# Mutating a minibinder against a nucleotidyl transferase domain

Our target was a polymerase nucleotidyl transferase domain-containing protein from the Terrabacteria group.

Target sequence: MGIDEVIGDKRQAVIDLAAKHGASNVRVVGSVARGQARPDSDVDLLMTIPSPRSVFDLVGLWLDMKDLLGREVSLIPDSAPDREFMRSVLEDAVPL

Starting binder sequence: PSEEEIAKAELAKSVGEDLTKMLAKQRDFLLRNGSGKSRASLVEWNVSDAKALFAQHEEEVKNL

This is the structural model for those sequences.
């Protein structure tokens, strides 16, 4: 399964929800981005998280994304320090 | 304690529990997608970030 099957017509809603919580630069990564998701796969979302981070907003964003997408969600900040890891993740990344 | 103080305490507890779950999902992603070379450094970063987020949560709770 790929982005069209998993995200469908909710692309803009995902963008708007992230922006509501101050996040930006939302990208799909992982198995959904590669078109290899299973029906029970997490939706892995890479995004820029504001600094300082509000924990209430961050958790709220995560819970709201799960509700919006009807699937488990991983929120991955694009600030991970390992550059080889980030380069690999970004090769598959699909901007929303 | 007032009804408002009880509600704030329950919110703080619920958000802390959800933060734990959210961070577990992040960790699972890092482990699925990290190479052997970078896996240890990613785990260390994840632990440090988790500690920072819980410390920030405690500060935000003080301001409720």
């Amino acid at each position: 399964m790929g982005i069209d099957e998993v995200i469908g017509d909710k692309r803009q809603a995902v963008i708007d929800l992230a922006a509501k919580h101050g996040a930006s630069n939302v990208r799909v990564v992982g198995s959904v981005a590669r078109g290899q998701a299973r029906p029970d796969s997490d939706v892995d979302l890479l995004m820029t998280i504001p600094s300082p981070r509000s924990v209430f907003d961050l958790v709220g964003l995560w819970l709201d994304m799960k509700d919006l997408l009807g699937r488990e969600v991983s929120l991955i900040p694009d600030s991970a320090p390992d550059r080889e890891f980030m380069r690999s993740v970004l090769e598959d990344a699909v901007p929303l | 304690p007032s009804e408002e103080e009880i509600a704030k305490a329950e919110l703080a507890k619920s958000v802390g529990e959800d933060l734990t779950k959210m961070l577990a999902k992040q960790r699972d992603f890092l482990l699925r997608n990290g190479s052997g070379k970078s896996r240890a450094s990613l785990v260390e970063w994840n632990v440090s970030d988790a500690k920072a987020l819980f410390a920030q949560h405690e500060e935000e709770v003080k301001n409720l």

The structures and the effect of each mutation were inferred from a prediction model, and nothing was measured.

## 1. Positions 25, 29 and 45

Let's begin with binder mutations Lys25 to Leu, Phe29 to Val and Trp45 to Gln. Predicted binding was much weaker, and the model found no reliable placement for the binder. Lys25 had formed salt bridges with target Asp42 and Glu72. Phe29 had rested on a largely hydrophobic patch including target Val29, Ile76, Phe85 and Val89, and Trp45 on target Pro77, Ala80 and Pro81. Losing a charge and two aromatic side chains was probably too much, and the starting design stayed.

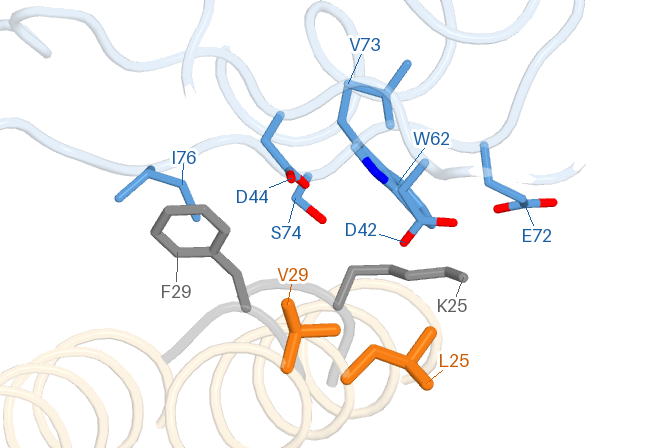
Phe29 to Val and Lys25 to Leu, overlaid on the earlier pose, with old side chains gray, new ones orange and target residues, including Asp42, Glu72 and Ile76, blue. Throughout, dashed lines are the polar contacts of just the one model drawn; the text counts only contacts that most of the models share.

## 2. Positions 21 and 29

Lys21 to Ile with Phe29 to Ile came out behind in the prediction. Ile21 still touched target Trp62. Ile29, however, no longer reached target Val29, Phe85 or Val89, and the binder's Lys25 lost its backbone hydrogen bond with target Ser74. Isoleucine is hydrophobic too, so this patch may have needed the reach of a ring.

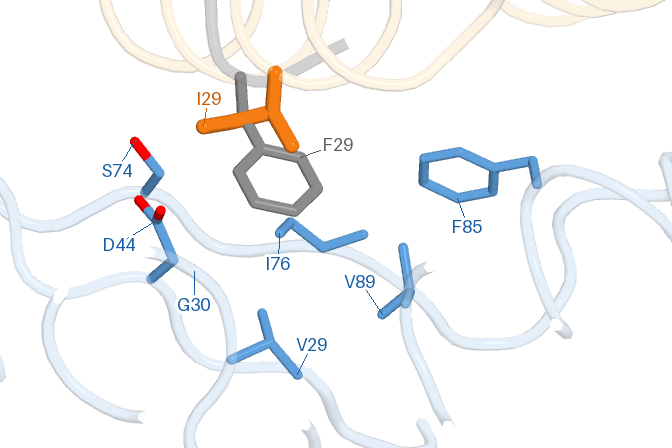
Phe29 to Ile among target Val29, Ile76, Phe85 and Val89.

## 3. Positions 19, 22 and 41

Leu19 to Ala, Met22 to Arg and Ser41 to Glu made a far poorer predicted binder. Its placement was uncertain, leaving us only the old contacts. Leu19 had covered target Val55 and Val59, and Met22 target Leu58 and Trp62, a greasy surface that alanine and arginine probably suited poorly. Ser41 had hydrogen-bonded to target Asp82, which glutamate could repel.

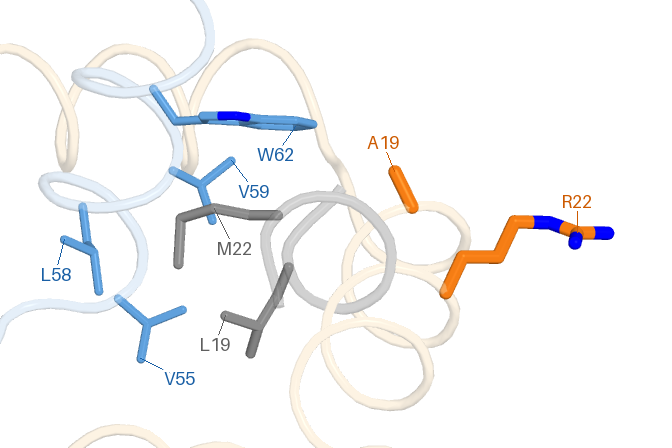
Met22 to Arg and Leu19 to Ala, overlaid on the earlier pose, by target Val55, Leu58, Val59 and Trp62.

## 4. Positions 33, 49 and 53

Asn33 to Tyr, Asp49 to Pro and Leu53 to Lys were predicted to destabilize the complex greatly. No dependable arrangement emerged. Asn33 had been peripheral, but Asp49 had made a salt bridge with target Arg53, and Leu53 had leaned on that arginine and target Leu58. Proline may have disrupted the binder's second helix, while lysine may have brought like charges together.

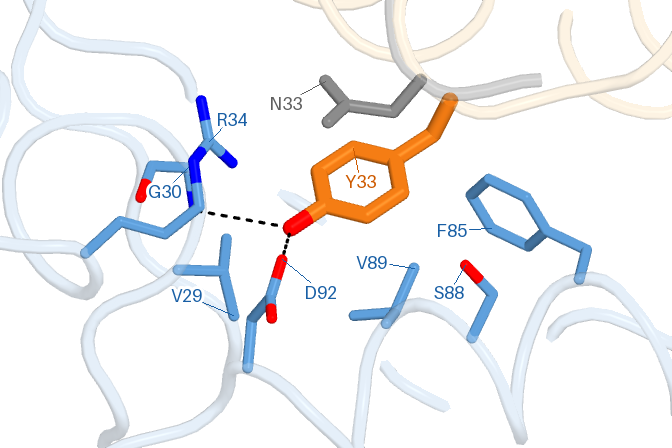
Asn33 to Tyr near target Arg34 and Phe85.

## 5. Positions 21, 29 and 61

With Lys21 to Arg, Phe29 to Gln and Val61 to Ile, the variant was much less likely to bind, by the model, which could not settle on a pose. The mutations at 21 and 61 were conservative, so my suspicion fell on polar glutamine facing target Ile76 and Phe85, though it was not tested alone.

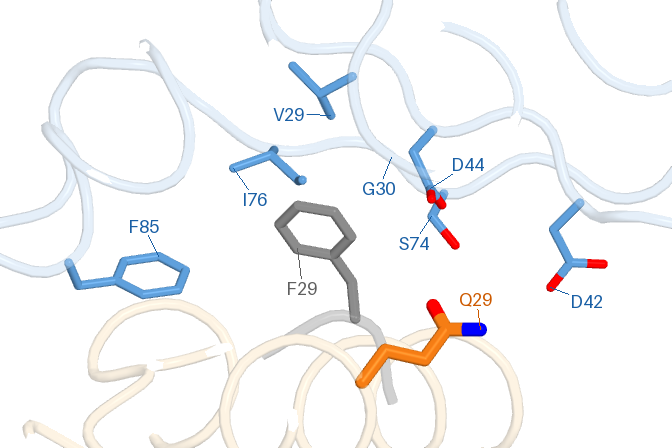
Phe29 to Gln beside target Val29, Ile76 and Phe85.

## 6. Positions 22, 33 and 45

Next came Met22 to Phe, Asn33 to Leu and Trp45 to Ala, and predicted binding weakened sharply. The new contacts were too uncertain to read. Alanine could hardly replace tryptophan's broad face against target Pro77 and Pro81, but the other mutations may have contributed.

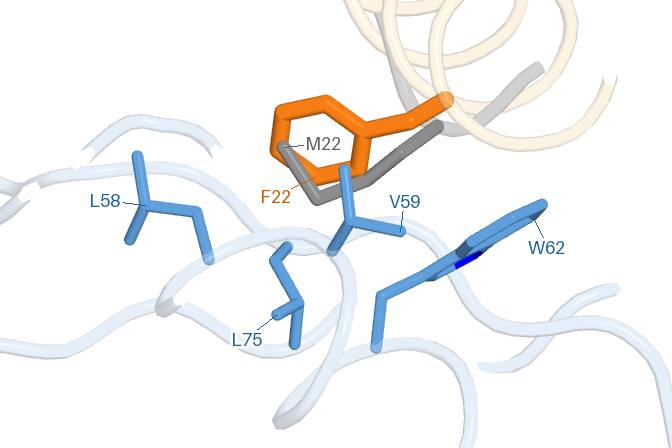
Met22 to Phe with target Leu58, Trp62 and Leu75.

## 7. Positions 22 and 60

Met22 to Phe, now with Glu60 to Asp, left predicted binding about the same. Phe22 kept target Leu58 and Trp62 and added Leu75. The shorter Asp60 hydrogen-bonded to the target backbone at Val55 but no longer at Phe56, and the binder's Lys25 lost its bond to target Ser74. So phenylalanine could fit here, which pointed to the other mutations in variant 6. Neither change was carried forward.

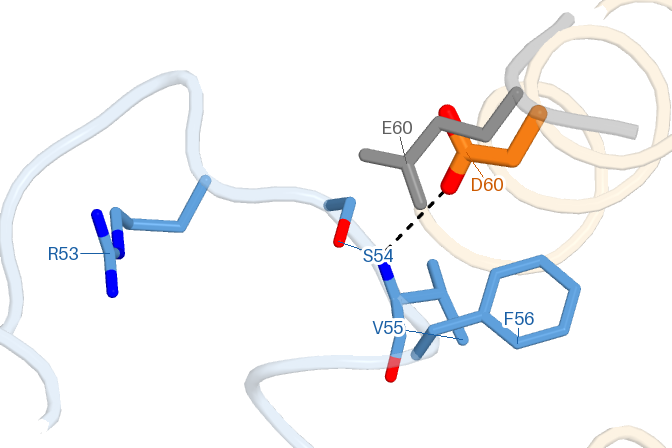
Glu60 to Asp beside target Ser54, Val55 and Phe56.

## 8. Positions 18, 33 and 57

Asp18 to Lys, Asn33 to Leu and His57 to Lys came out far behind in the prediction, with no trustworthy pose. Asp18 had lain against target Val59 and Leu63, and His57 against target Val55 and Phe56. No salt bridge had been at stake, and those contacts did not clearly explain so large a drop.

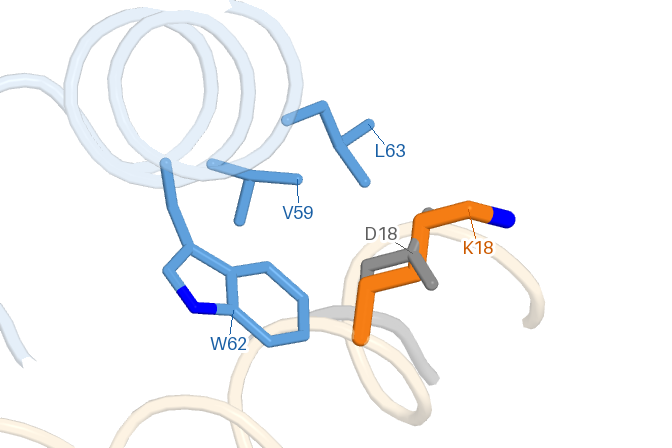
Asp18 to Lys near target Val59, Trp62 and Leu63.

## 9. Positions 21, 22 and 38

Lys21 to Val, Met22 to Ser and Ser38 to Glu gave a much poorer predicted binder, which the model could not place securely. Lys21 and Met22 had both touched target Trp62, and shorter side chains probably left its ring less covered. Glu38 may also have put a negative charge too near target Asp82.

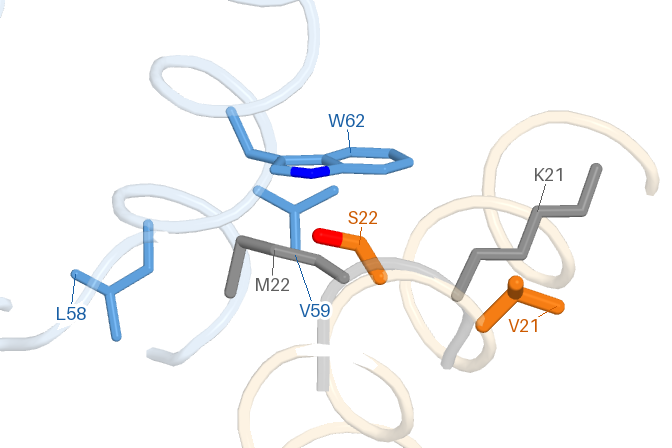
Met22 to Ser and Lys21 to Val by target Leu58, Val59 and Trp62.

## 10. Positions 29, 38 and 53

After Phe29 to Ile, Ser38 to Leu and Leu53 to Phe, predicted binding was far weaker and the pose unresolved. Recall that Ile29 had fallen short of target Phe85 and Val89 in variant 2. Extra bulk at 38, near target Asp82, or at 53, against target Leu58, may have compounded that.

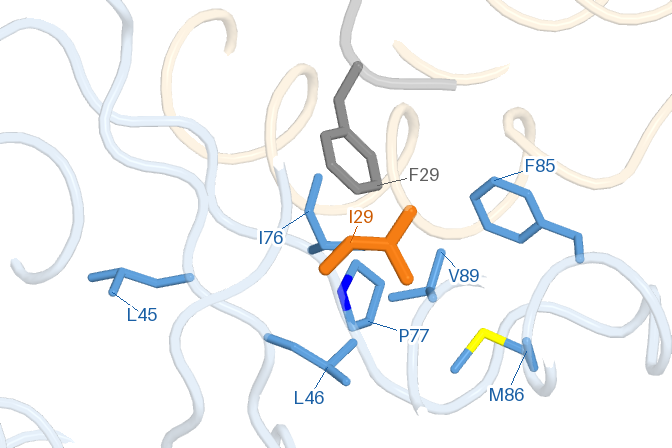
Phe29 to Ile, overlaid on the earlier pose, near target Ile76, Phe85 and Val89.

## 11. Positions 26, 28 and 60

After Gln26 to Arg, Asp28 to Gly and Glu60 to Asp, predicted binding was far stronger, and this became the best design so far. Arg26 stayed on target Ile76 but lacked glutamine's hydrogen bond to the backbone of target Leu75. Position 28 made no lasting contact before or after, and Asp60 behaved as in variant 7.

Elsewhere, the binder's Val15 gained target Val55, and its Gln56 bonded to the backbone of target Pro52. Perhaps the helices seated better, or the more positive charge suited nearby target Asp42 and Asp44. The contacts did not explain the size of the gain, and no single mutation could claim it.

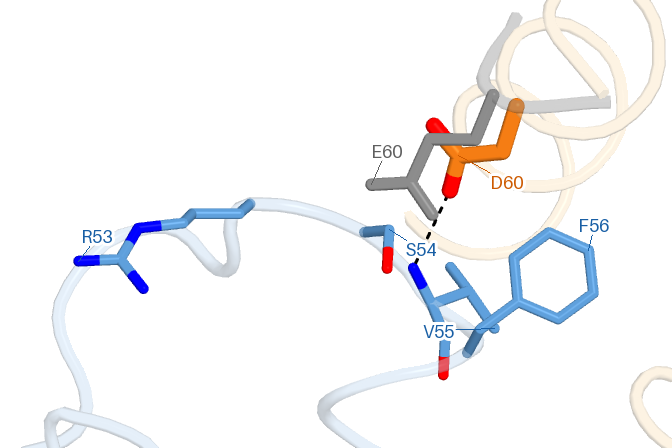
Glu60 to Asp with target Arg53, Ser54, Val55 and Phe56.

## 12. Positions 18, 22 and 26

On that new background, Asp18 to Tyr, Met22 to Phe and Arg26 to Tyr were predicted to destabilize the complex severely. No clear pose remained. Phe22 had been tolerated once, but three new rings along one helix face may have crowded the target surface running from Val59 and Trp62 to Ile76.

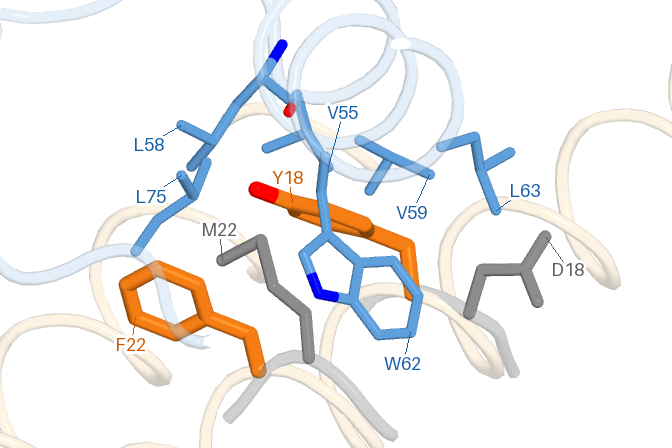
Asp18 to Tyr and Met22 to Phe, overlaid on the earlier pose, by target Leu58, Val59, Trp62 and Leu63.

## 13. Positions 19 and 26

Leu19 to Met and Arg26 to Lys made binding much less likely, by the model, and left the placement in doubt. Notice that both mutations preserved the general chemistry. Side-chain shape may have mattered, for Leu19 against target Val55 and Val59 or for Arg26 against target Ile76, but the cause stayed unclear.

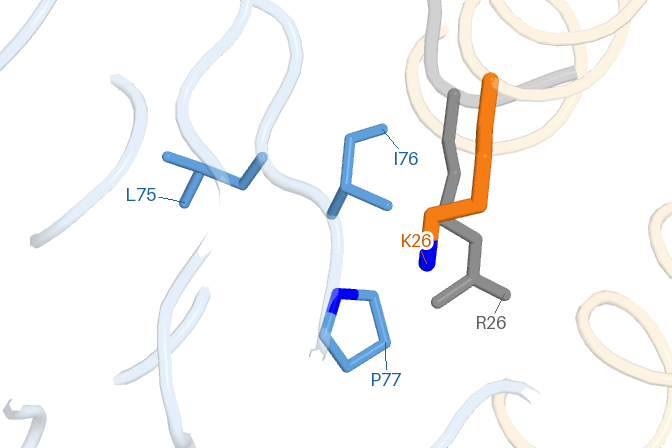
Arg26 to Lys, overlaid on the earlier pose, beside target Leu75, Ile76 and Pro77.

## 14. Positions 26, 57 and 63

The variant with Arg26 to Ser, His57 to Phe and Asn63 to Arg was a poorer predicted binder than the best design so far. Ser26 hydrogen-bonded to the backbone of target Leu75 but gave up target Ile76, and the binder's Val15 lost target Val55. Phe57 kept histidine's partners, while position 63 stayed off the interface. The hydrogen bond apparently did not make up for the lost packing.

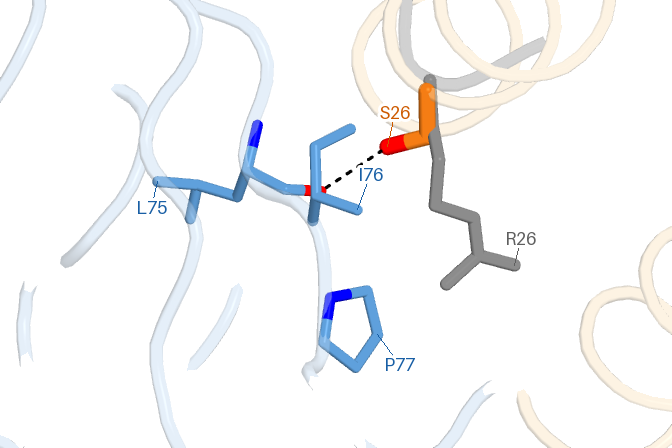
Arg26 to Ser beside target Leu75, Ile76 and Pro77.

## 15. Positions 18, 26 and 57

Asp18 to Met, Arg26 to Val and His57 to Asp fell far behind in the prediction, without a reliable structure to inspect. Valine is short and a poor helix former, and aspartate would have faced hydrophobic target Val55 and Phe56. Either could have outweighed any benefit of methionine near target Val59 and Leu63.

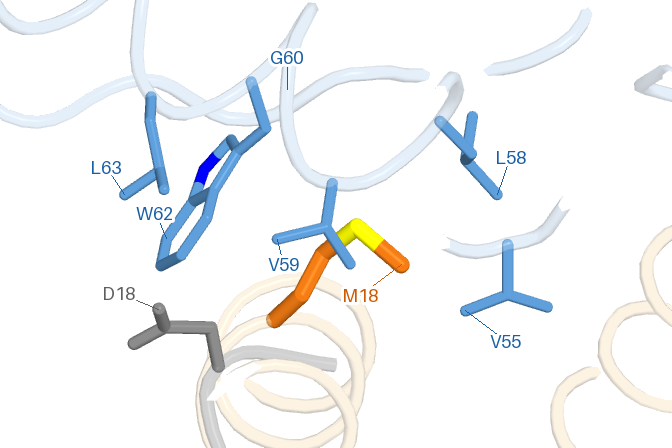
Asp18 to Met, overlaid on the earlier pose, near target Val59, Trp62 and Leu63.

## 16. Positions 34 and 46

Gly34 to Ala and Asn46 to Phe were predicted to stabilize the complex, and both joined the best design so far. Ala34, in the loop between the binder's helices, only grazed target Phe85, as glycine had. Position 46, in the second helix, had no persistent target contact either way.

The binder's Arg26, however, gained a hydrogen bond to the backbone of target Leu75 and contact with target Pro77. The benefit may therefore have been indirect, through a stiffer loop or better packing within the binder.

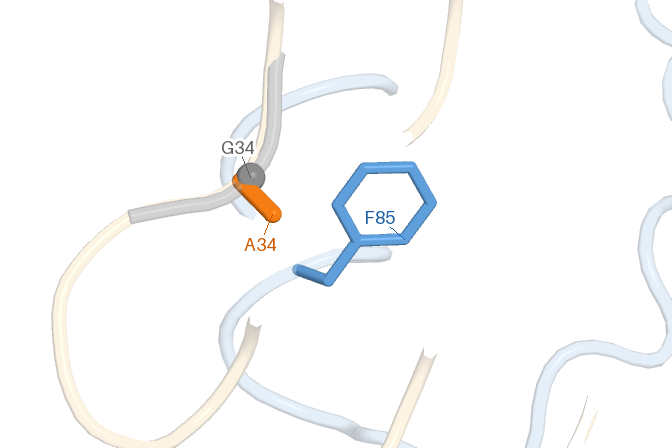
Gly34 to Ala near target Phe85.

## 17. Positions 57 and 60

His57 to Phe with Asp60 to Glu came out roughly level in the prediction and was not kept. Phe57 covered target Val55 and Phe56, as histidine had. Glu60 added hydrogen bonds to target Ser54 and the Phe56 backbone, but the binder's Val15 lost target Val55 and its Gln56 lost the bond to target Pro52. Gains and losses may have cancelled.

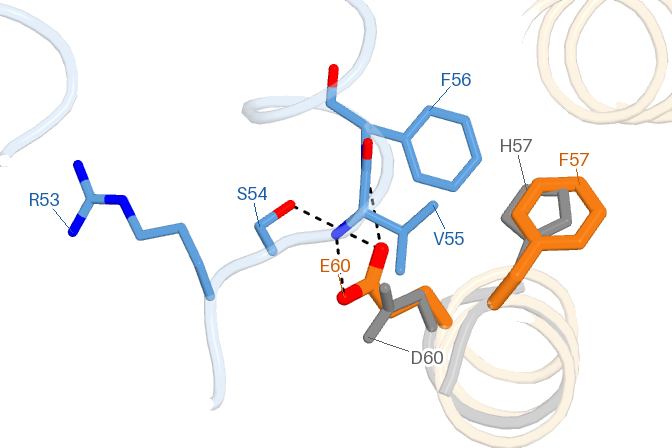
Asp60 to Glu and His57 to Phe by target Ser54, Val55 and Phe56.

## 18. Positions 33 and 57

Asn33 to Trp and His57 to Gly weakened predicted binding. Trp33 settled against target Arg34, Phe85 and Ser88, a region asparagine had only skimmed. But Gly57 lost target Phe56 and scarcely reached Val55, while the binder's Val15 lost target Val55 and Val59. New packing at one end seemingly could not pay for loosening the other.

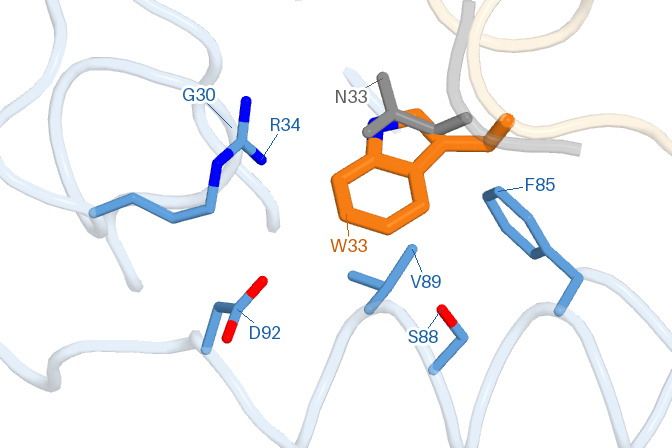
Asn33 to Trp among target Arg34, Phe85 and Ser88.

## 19. Positions 15 and 30

Val15 to Trp and Leu30 to Tyr produced a far poorer predicted binder. Tyr30 kept target Phe85 and added Ile76, but Trp15 held only target Phe56, losing Val55 and Val59. The binder's Asp18, Trp45 and His57 also lost contacts, suggesting that the larger rings had pushed the helices out of position.

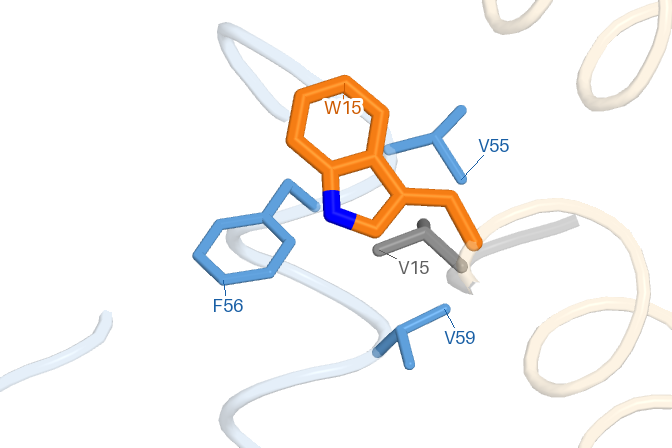
Val15 to Trp against target Val55, Phe56 and Val59.

## What this target wants from a binder

The best design overall was variant 16, far ahead of the start in the prediction. It carried Gln26 to Arg, Asp28 to Gly, Gly34 to Ala, Asn46 to Phe and Glu60 to Asp.

Final binder sequence: PSEEEIAKAELAKSVGEDLTKMLAKRRGFLLRNASGKSRASLVEWFVSDAKALFAQHEEDVKNL

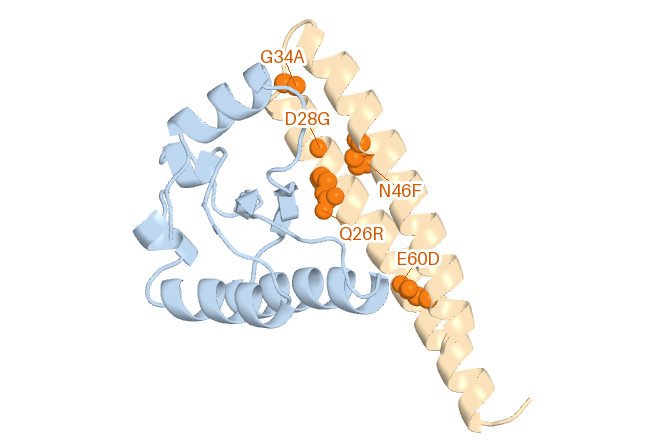
The whole final complex, with the target pale blue, the binder pale orange and side chains that differ from the start as orange spheres.

So what should you take away? Mutations always came in groups, so each lesson about a position is an inference. The predictions favored moderately sized hydrophobic side chains at binder positions 15, 19 and 22, against the target helix from Val55 to Trp62, with some room for phenylalanine at 22. They favored rings elsewhere: Phe29 on target Ile76, Phe85 and Val89, Trp45 on target Pro77 and Pro81, and histidine or phenylalanine at 57 on target Val55 and Phe56.

Around that core, the favored design paired Lys25 and Arg32 with target Asp42 and Asp44, and Ser38 and Ser41 with target Asp82. Its long Arg26 combined packing with a hydrogen bond to the target backbone, and either acid at 60 could bond to the backbone of target Val55. Both improvements included mutations outside the interface, so such positions deserve attention too.

The predictions disfavored combinations that removed the rings at 29, 45 or 57, replaced Asp18, Leu19, Arg26 or Leu53, put a polar residue at 22 or tryptophan at 15, or brought glutamate near target Asp82.